# Mutating an antibody Fv against a YokU family protein

The surface this antibody Fv covers on its target, a YokU family protein from Bacillaceae, includes a strand, the loop that follows it and one face of a nearby helix. It mixes acidic side chains with aromatic and aliphatic ones.

Target sequence: MTNNSLKCDWCQEDNLEELKAVVHWELPDGSRAITITNVPSFYCEKCKFTYQKEDVVKTIEDQLLLISTELLPVSVSFEELMKQPRLLKRNYFDFSSYN

Starting design: VH: QVQLVQSGAEVKKPGSSVKVSCKASGGDFSFHIISWVRQAPGQGLEYLGEVYVVAGIPNYNKKFKGRVTITADKSTSTAYMELSSLRSEDTAVYYCARRPAATSDGPDNPEYWGQGTMVTVSS VL: DVVMTQSPLSLPVTLGQPASISCRSSQSLDEDEEVIILNWFQQRPGQSPRRLIYKVSNRDSGVPDRFSGSGSGTDFTLKISRVEAEDVGVYYCMQKLGKQETFGQGTKLEIK

Predicted starting complex, target first:
């Protein structure tokens, strides 16, 4: 599928191919890295790279900052990551209230 | 283009502290990890610690945890490393490096390094 | 703490010939099915370090395909299929198990 959002950020050509990719992500608390599967991604045939657009990257980072990551499995799908319940602001750095 | 510019060289006396800055330009500073690595003259690389910029959460090499403080200021796109109780063996070039928290096989995974800051500790 | 041991520490190579640098960790890096953080860095004379390889075998953007990484467990290798003059410098492996990053001692690559 092609549209204006499918231009490669490096070569600016309309050669992007949509796919789901595996991304390895260091958690914000520095404890570990996890694998996120089925991440909306693009492959550029000319540049030979698979990457995520900025909005997807920001969506993942915002979610990881607002959930309890202690219970995440080593590998989690993008869909399952986005389903995780968000913590109250005061509880983000205080895990003693987490059940 | 991302660039990391570090503060200038410093000469310090034993027992004092040094604070090195690392200013990032180009790209979004808040979605990255800033790490600090040092290299004594003629020696290899040694990790000091890092900060996950958005959360402001530091992690330290336990060898230095009592003496090193790493912070970030998102509004100025600047990270800081402060090393206290300086000794002669802390004489080194101090580097900052910026990497994304995520890795894939695409260009959104580059790691950038500052030019280094020489800190000389002498009595 | 995990200790990273590189060999050789000095590597003179004839231009155009292959080079191989070994990095061994004091404990396995691939337990518990977590992502292996084993990276390779190049430091050219008078320059800041540059990451070449991340997660054992992935080349950074702009790194020539003559560089490759491999390994598992405690044994990891950086290979250069054909050494060029621009490859002169010191090469470091680095591991991150949890929050602790440690570097190998470095391997100085020189052209004979």
């Amino acid at each position: 599928m092609t549209n204006n959002s499918l231009k490669c950020d490096w070569c600016q050509e309309d050669n992007l191919e949509e796919l789901k990719a595996v991304v390895h992500w260091e958690l914000p608390d520095g404890s570990r890295a996890i694998t996120i599967t089925n991440v909306p991604s693009f492959y550029c045939e000319k540049c030979k790279f698979t990457y995520q657009k900025e909005d997807v990257v920001k969506t993942i980072e915002d979610q990881l900052l607002l959930i309890s990551t202690e219970l995440l499995p080593v590998s989690v799908s993008f869909e399952e990551l986005m389903k995780q319940p968000r913590l109250l602001k005061r509880n983000y750095f205080d895990f003693s209230s987490y059940n | 283009q991302v660039q990391l510019v570090q503060s200038g060289a410093e000469v310090k006396k034993p027992g004092s502290s040094v604070k090195v800055s690392c200013k990032a330009s180009g790209g979004d500073f808040s979605f990255h990890i800033i790490s600090w690595v040092r290299q004594a003259p003629g020696q290899g690389l040694e990790y000091l610690g890092e900060v996950y910029v958005v959360a402001g959460i530091p992690n330290y090499n336990k060898k230095f945890k009592g003496r090193v403080t790493i912070t970030a200021d998102k509004s100025t796109s600047t990270a800081y490393m402060e090393l206290s109780s300086l000794r002669s063996e802390d004489t080194a070039v101090y580097y900052c490096a910026r990497r994304p928290a995520a890795t894939s096989d695409g260009p959104d995974n580059p790691e950038y390094w500052g030019q280094g800051t020489m800190v000389t500790v002498s009595s | 703490d995990v200790v990273m041991t590189q060999s050789p520490l000095s590597l003179p190579v004839t231009l155009g010939q292959p080079a191989s640098i070994s990095c061994r960790s004091s404990q396995s890096l691939d337990e518990d099915e977590e992502v292996i953080i084993l990276n390779w860095f190049q430091q050219r004379p008078g320059q800041s370090p540059r990451r070449l390889i991340y997660k054992v075998s992935n080349r950074d953007s702009g790194v020539p395909d003559r560089f490759s990484g491999s390994g598992s467990g405690t044994d990891f290798t950086l290979k250069i299929s054909r050494v060029e003059a621009e490859d002169v410098g010191v090469y470091y492996c680095m591991q991150k198990l949890g929050k602790q990053e440690t570097f190998g001692q470095g391997t100085k690559l020189e052209i004979k």

Every structure and effect on binding described here is computed, not measured. Binder residues carry H: or L: for the heavy or light chain, target residues have no prefix, and numbering is sequential along each chain.

Initially, CDR-H3 lies along the target strand, with backbone hydrogen bonds from H:Ala101 to Glu26 and from H:Thr103 to His24. H:Arg99 and L:Lys96 form salt bridges with Glu26, while H:Phe31 rests against Glu61 on the helix.

1. With tryptophan in place of H:Ala101 and serine in place of L:Lys99, predicted affinity decreases sharply. The alanine pairs with the Glu26 backbone, and the lysine lies against Gly30 and Ser31. The mutant cannot be placed reliably on the target, so neither mutation can be singled out.

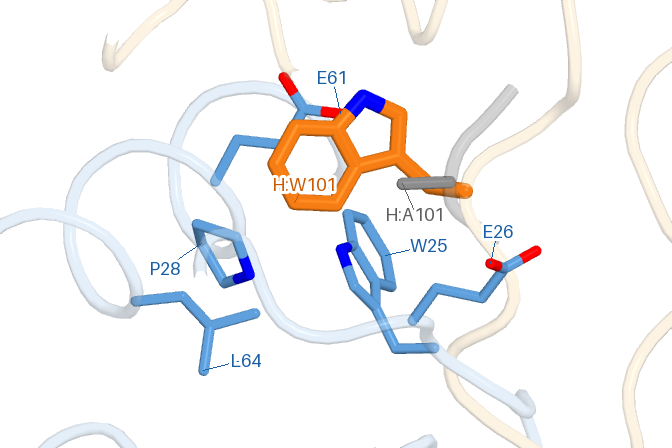
Tryptophan (orange) in place of H:Ala101 (gray) is overlaid on the earlier pose, with target Trp25, Glu26, Pro28 and Glu61 in blue. Only one of the repeated predictions is pictured each time, with dashes for its possible hydrogen bonds; the text counts only contacts that most of the models share.

2. Asparagine in place of H:Ala101, methionine in place of H:Asp105 and phenylalanine in place of L:Glu33 are predicted to destabilize the complex greatly. The two original acids only graze the target, and without a dependable mutant structure the loss goes unexplained.

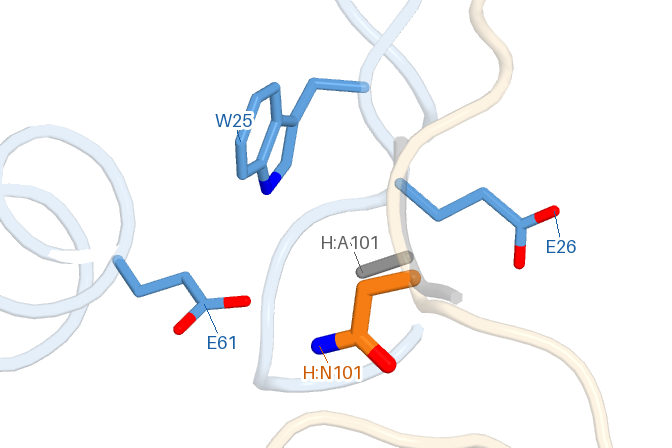
Asparagine in place of H:Ala101 is shown with Trp25, Glu26 and Glu61.

3. This mutant has leucine in place of each of H:Tyr52, H:Ile57 and H:Ala101, plus aspartate in place of H:Gly106, and predicted affinity falls steeply. H:Tyr52 and H:Ile57 originally cover the loop from Leu27 to Asp29. Disturbing that fit may contribute, but the new arrangement is uncertain.

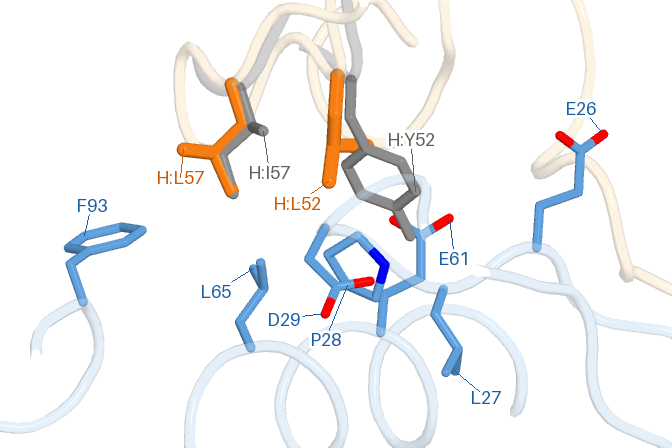
Leucines in place of H:Tyr52 and H:Ile57 are overlaid on the earlier pose near Leu27, Pro28 and Asp29.

4. Methionine in place of H:Ala102, isoleucine in place of H:Thr103 and phenylalanine in place of H:Asp108 greatly increase predicted affinity. Where alanine meets only Trp25, methionine also reaches Val23 and Val57. Isoleucine keeps the backbone bond and adds packing against His24 and Glu26, while phenylalanine settles against Trp10 and Tyr51, which aspartate hardly reaches. Burying more nonpolar surface probably helps, though individual shares are unknown. All three mutations carry forward.

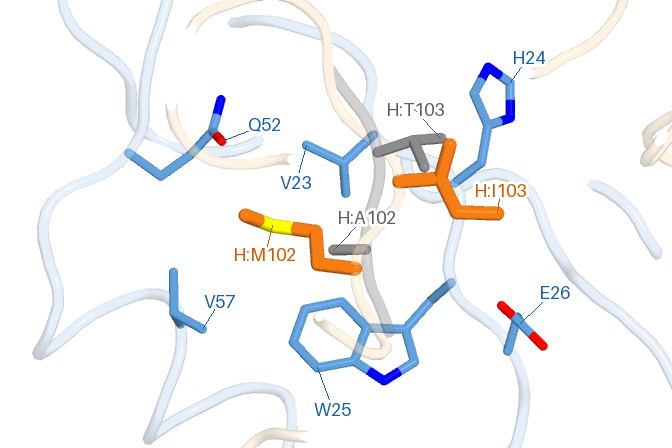
Methionine in place of H:Ala102 and isoleucine in place of H:Thr103 appear with Val23, His24, Trp25, Glu26 and Val57.

5. Lysine in place of H:Phe31, valine in place of H:Ile33, glutamate in place of H:Tyr52 and aspartate in place of L:Glu33 leave predicted affinity far below that of the best design so far. There, H:Tyr52 hydrogen-bonds to Trp25 and covers Leu27 and Pro28. A glutamate might be repelled by nearby Glu26 and Asp29, but no trustworthy pose confirms this.

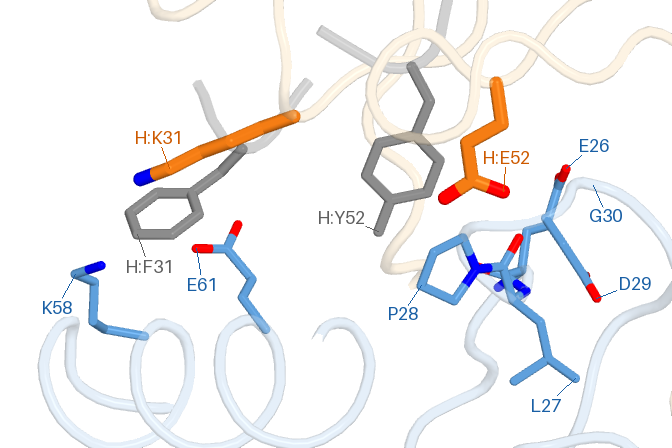
Glutamate in place of H:Tyr52 and lysine in place of H:Phe31 appear with Glu26, Pro28, Asp29, Lys58 and Glu61.

6. Glutamine in place of both L:Glu34 and L:Lys99 is predicted to stabilize the complex. Before and after, the first position only brushes Val74, and the second skims the loop from Asp29 to Ser31. These slight contacts do not explain the gain. Both glutamines join the best design so far.

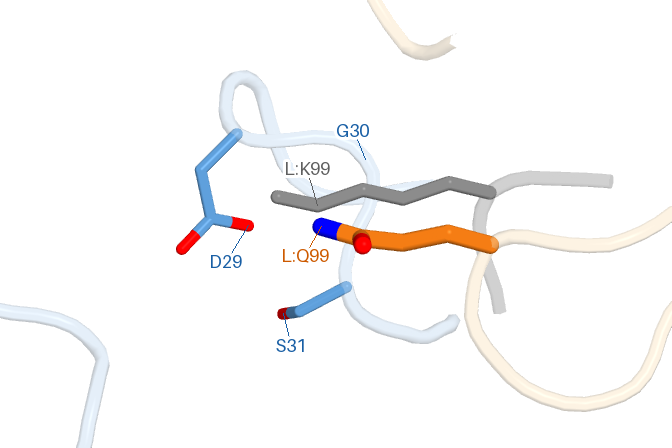
Glutamine in place of L:Lys99 is shown with Asp29, Gly30 and Ser31.

7. With arginine in place of H:Phe31, proline in place of H:Phe108, leucine in place of L:Glu33 and glutamine in place of L:Gly98, predicted affinity decreases. Arginine gains salt bridges to Glu54 and Glu61, but proline gives up the packing against Trp10 and Tyr51. The light-chain positions stay peripheral, so losing the ring at H:108 may outweigh the new charge pairs.

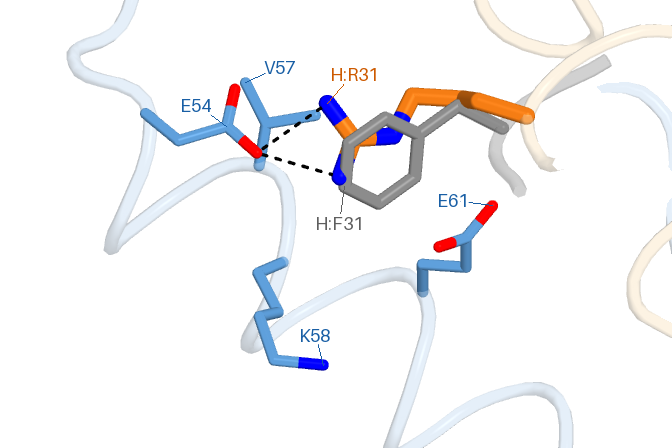
Arginine in place of H:Phe31 is shown with Glu54, Val57, Lys58 and Glu61.

8. Isoleucine in place of both H:Tyr52 and H:Phe108, tyrosine in place of H:Ile57 and valine in place of L:Asp32 are predicted to destabilize the complex severely. H:Ile52 keeps only Pro28, losing the tyrosine's hydrogen bonds to Trp25 and Glu61, and H:Ile108 keeps Trp10 but loses Tyr51. H:Tyr57 still meets Asp29. Hydrophobicity alone seems a poor substitute for the reach of the two original rings.

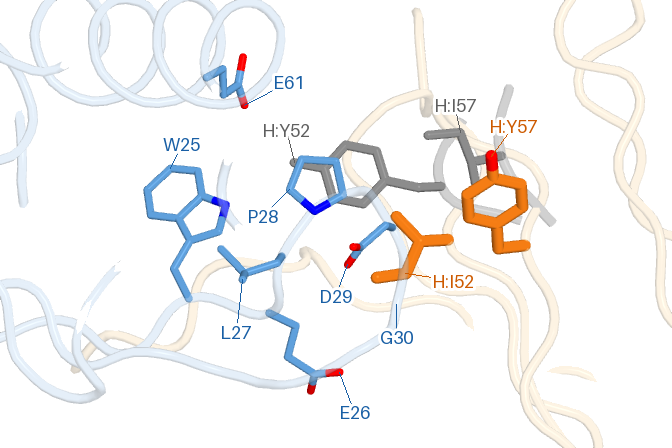
Isoleucine in place of H:Tyr52 and tyrosine in place of H:Ile57 appear with Trp25, Pro28, Asp29 and Glu61.

9. This mutant combines arginine in place of H:Phe31, tryptophan in place of H:Ala101, alanine in place of H:Met102 and glutamate in place of L:Gln34, and predicted affinity increases. In a shifted pose, arginine forms salt bridges with Glu61 and Asp62 that phenylalanine cannot, despite lying near Lys58. Tryptophan keeps alanine's backbone bond and Trp25 contact while reaching Pro28, Glu61 and Leu65. H:Ala102 gives up Val23 and Val57, and L:Glu34 makes no lasting contact. Tryptophan and arginine also occur in mutants 1 and 7 respectively, so their value probably depends on the accompanying residues. This becomes the best design so far.

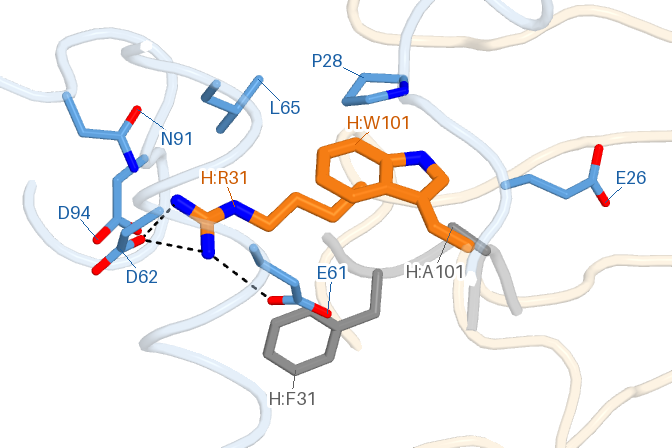
Tryptophan in place of H:Ala101 and arginine in place of H:Phe31 appear with Glu26, Pro28, Glu61, Asp62 and Leu65.

10. Phenylalanine in place of H:Trp101 and glutamine in place of H:Phe108 bring a large decrease in predicted affinity. The smaller ring retains Pro28 but loses Trp25, Glu61 and Leu65. H:Phe108 lies against Asp9, Lys53 and Glu54 in the shifted pose, whereas glutamine offers only a hydrogen bond to Asp9. That bond apparently cannot repay the lost packing.

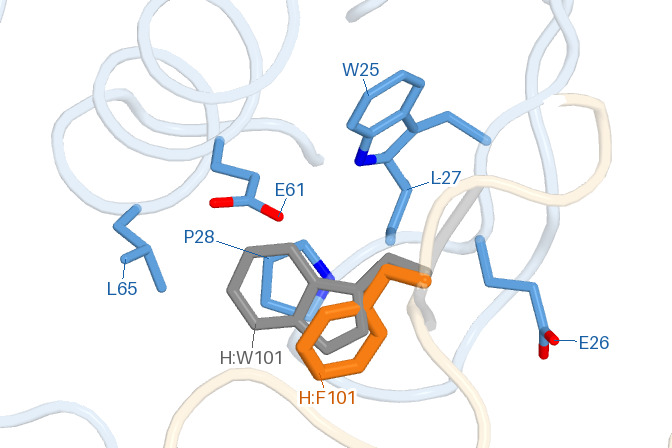
Phenylalanine in place of H:Trp101 is shown with Trp25, Pro28, Glu61 and Leu65.

11. Lysine in place of H:Arg31 and arginine in place of L:Asp32 are predicted to destabilize the complex strongly. Lysine keeps the Glu61 salt bridge but loses Asp62 and Leu65, suggesting that arginine's broad guanidinium group matters beyond its charge. Neither residue at L:32 steadily touches the target, though the charge reversal could also contribute.

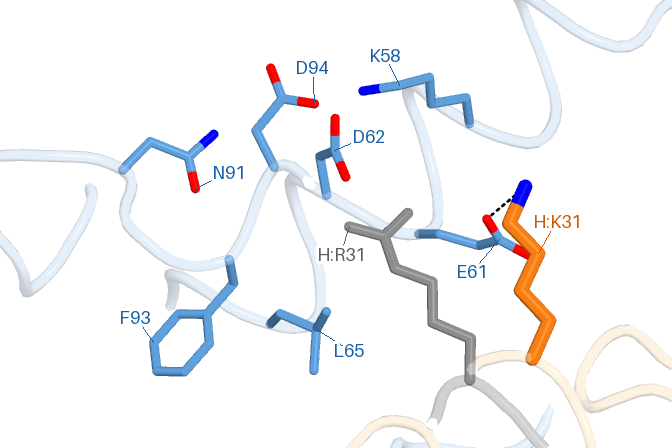
Lysine in place of H:Arg31 is shown with Lys58, Glu61, Asp62 and Leu65.

12. With isoleucine in place of H:Tyr52, leucine in place of H:Trp101 and histidine in place of L:Lys55, predicted affinity drops sharply. The hydrogen bonds from H:Tyr52 to Glu26 and from L:Lys55 to His24 disappear, and leucine touches the strand without reaching the helix. The pose moves and H:Arg31 loses Asp62, so several losses probably add up.

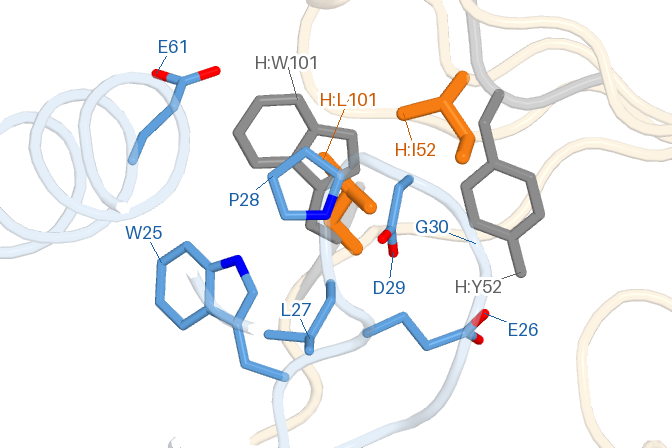
Leucine in place of H:Trp101 and isoleucine in place of H:Tyr52 appear with Trp25, Glu26, Pro28 and Asp29.

13. Lysine in place of H:Arg31, tryptophan in place of both H:Ala102 and H:Gly106, and phenylalanine in place of L:Ser61 greatly decrease predicted affinity. Lysine again misses Asp62 and Leu65, and phenylalanine touches Trp10 without serine's hydrogen bond. H:Trp102 adds Val57 and H:Trp106 merely grazes the surface, apparently too little to compensate.

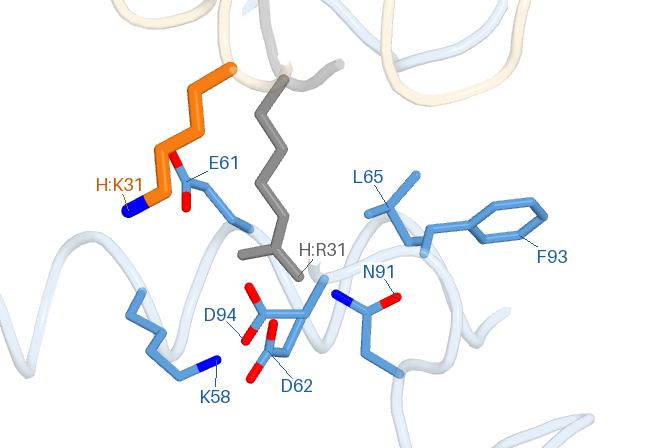
Lysine in place of H:Arg31 appears near Glu61, Asp62 and Leu65.

14. Leucine in place of H:Ala102, together with tyrosine in place of both H:Pro107 and L:Lys96, is predicted to destabilize the complex greatly. The proline normally rests against Asp9, Trp10 and Tyr51, and the lysine pairs with Glu26. Removing that salt bridge is a plausible cost, but the mutant's placement is too uncertain to tell.

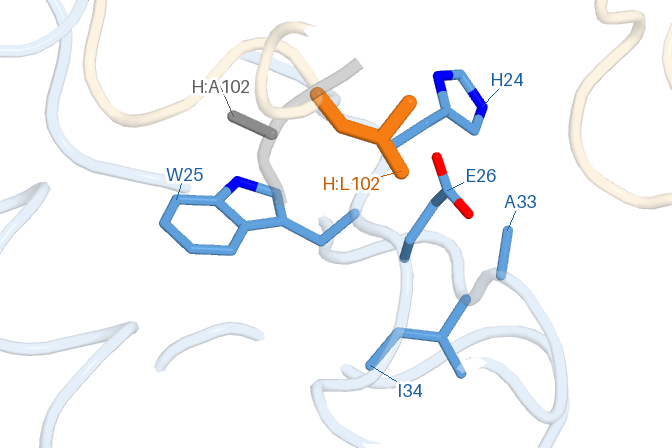
Leucine in place of H:Ala102 is overlaid on the earlier pose beside His24, Trp25 and Glu26.

15. With tyrosine in place of H:Arg31, lysine in place of H:Trp101, glutamine in place of H:Asn109 and isoleucine in place of L:Ser61, predicted affinity decreases steeply. As the pose shifts, lysine gains a Glu26 salt bridge and hydrogen bonds to the loop backbone, but loses Trp25 and Leu65. Tyrosine trades two salt bridges for a hydrogen bond to Asp62, and isoleucine forfeits the bond to Trp10. The new polar contacts seem not to offset these losses.

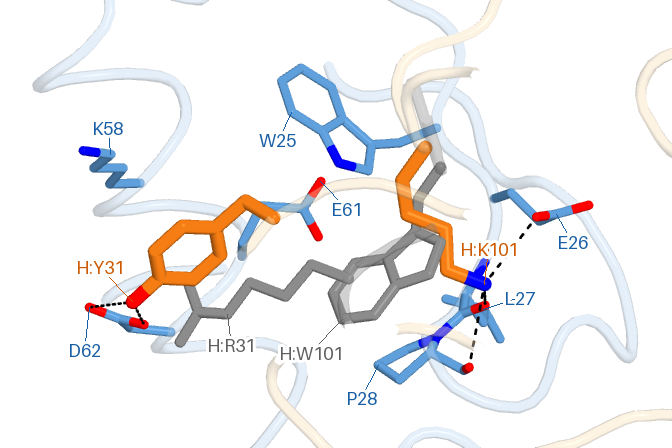
Lysine in place of H:Trp101 and tyrosine in place of H:Arg31 appear with Glu26, Leu27, Pro28, Glu61 and Asp62.

16. Phenylalanine in place of each of H:Trp101, H:Ala102 and H:Ile103, with histidine in place of H:Phe108, is predicted to destabilize the complex severely. The backbone bonds survive and H:Phe102 gains Val23 and Val57, but H:Phe101 loses Pro28 and Leu65, and H:Phe103 loses Trp25 and Glu26. The pose shifts, with histidine against Trp10 and Phe49 and H:Arg31 parted from Asp62. Side-chain shape appears to matter more here than aromatic character.

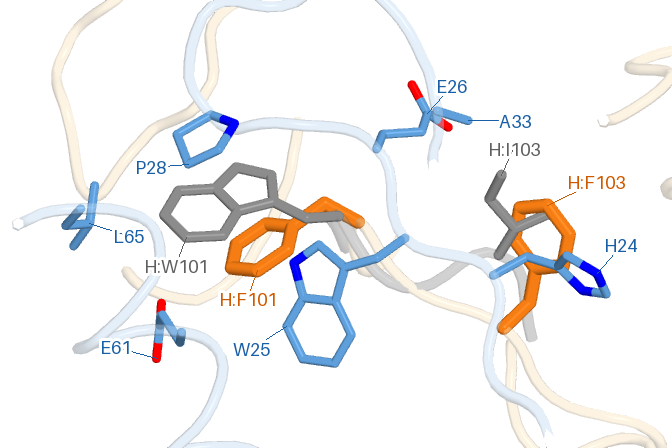
Phenylalanines in place of H:Trp101 and H:Ile103 appear with His24, Trp25, Glu26, Pro28 and Leu65.

The best design overall is mutant 9, with predicted affinity far above that of the start. It differs from the start by H:Arg31, H:Trp101, H:Ile103, H:Phe108 and L:Gln99.

Final design: VH: QVQLVQSGAEVKKPGSSVKVSCKASGGDFSRHIISWVRQAPGQGLEYLGEVYVVAGIPNYNKKFKGRVTITADKSTSTAYMELSSLRSEDTAVYYCARRPWAISDGPFNPEYWGQGTMVTVSS VL: DVVMTQSPLSLPVTLGQPASISCRSSQSLDEDEEVIILNWFQQRPGQSPRRLIYKVSNRDSGVPDRFSGSGSGTDFTLKISRVEAEDVGVYYCMQKLGQQETFGQGTKLEIK

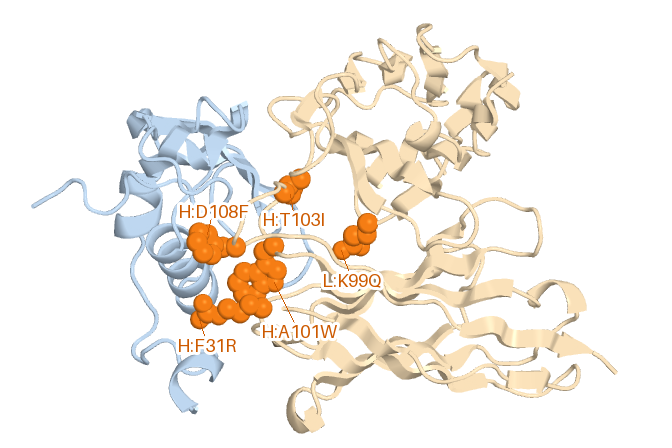
The whole final complex shows the target in pale blue and the binder in pale orange, with side chains that differ from the start as orange spheres.

Against this target, the predictions favor a CDR-H3 that pairs its backbone with His24 and Glu26 and packs around them. Tryptophan at H:101 spans strand, loop and helix, isoleucine at H:103 covers the strand, and proline and phenylalanine at H:107 and H:108 cover the patch around Asp9. Beside the tryptophan, alanine suffices at H:102. They also favor partners for the target's acids: arginine at H:31 for Glu61 and Asp62, and H:Arg99, L:Lys96 and H:Tyr52 for Glu26. L:Lys55 and L:Ser61 add hydrogen bonds to His24 and Trp10.

The predictions disfavor mutants that shrink H:Trp101, exchange H:Arg31 for lysine, replace H:Tyr52 or H:Phe108, or trade the light chain's polar contacts for bulk. Because the mutations come in groups, each of these preferences is an inference from combinations.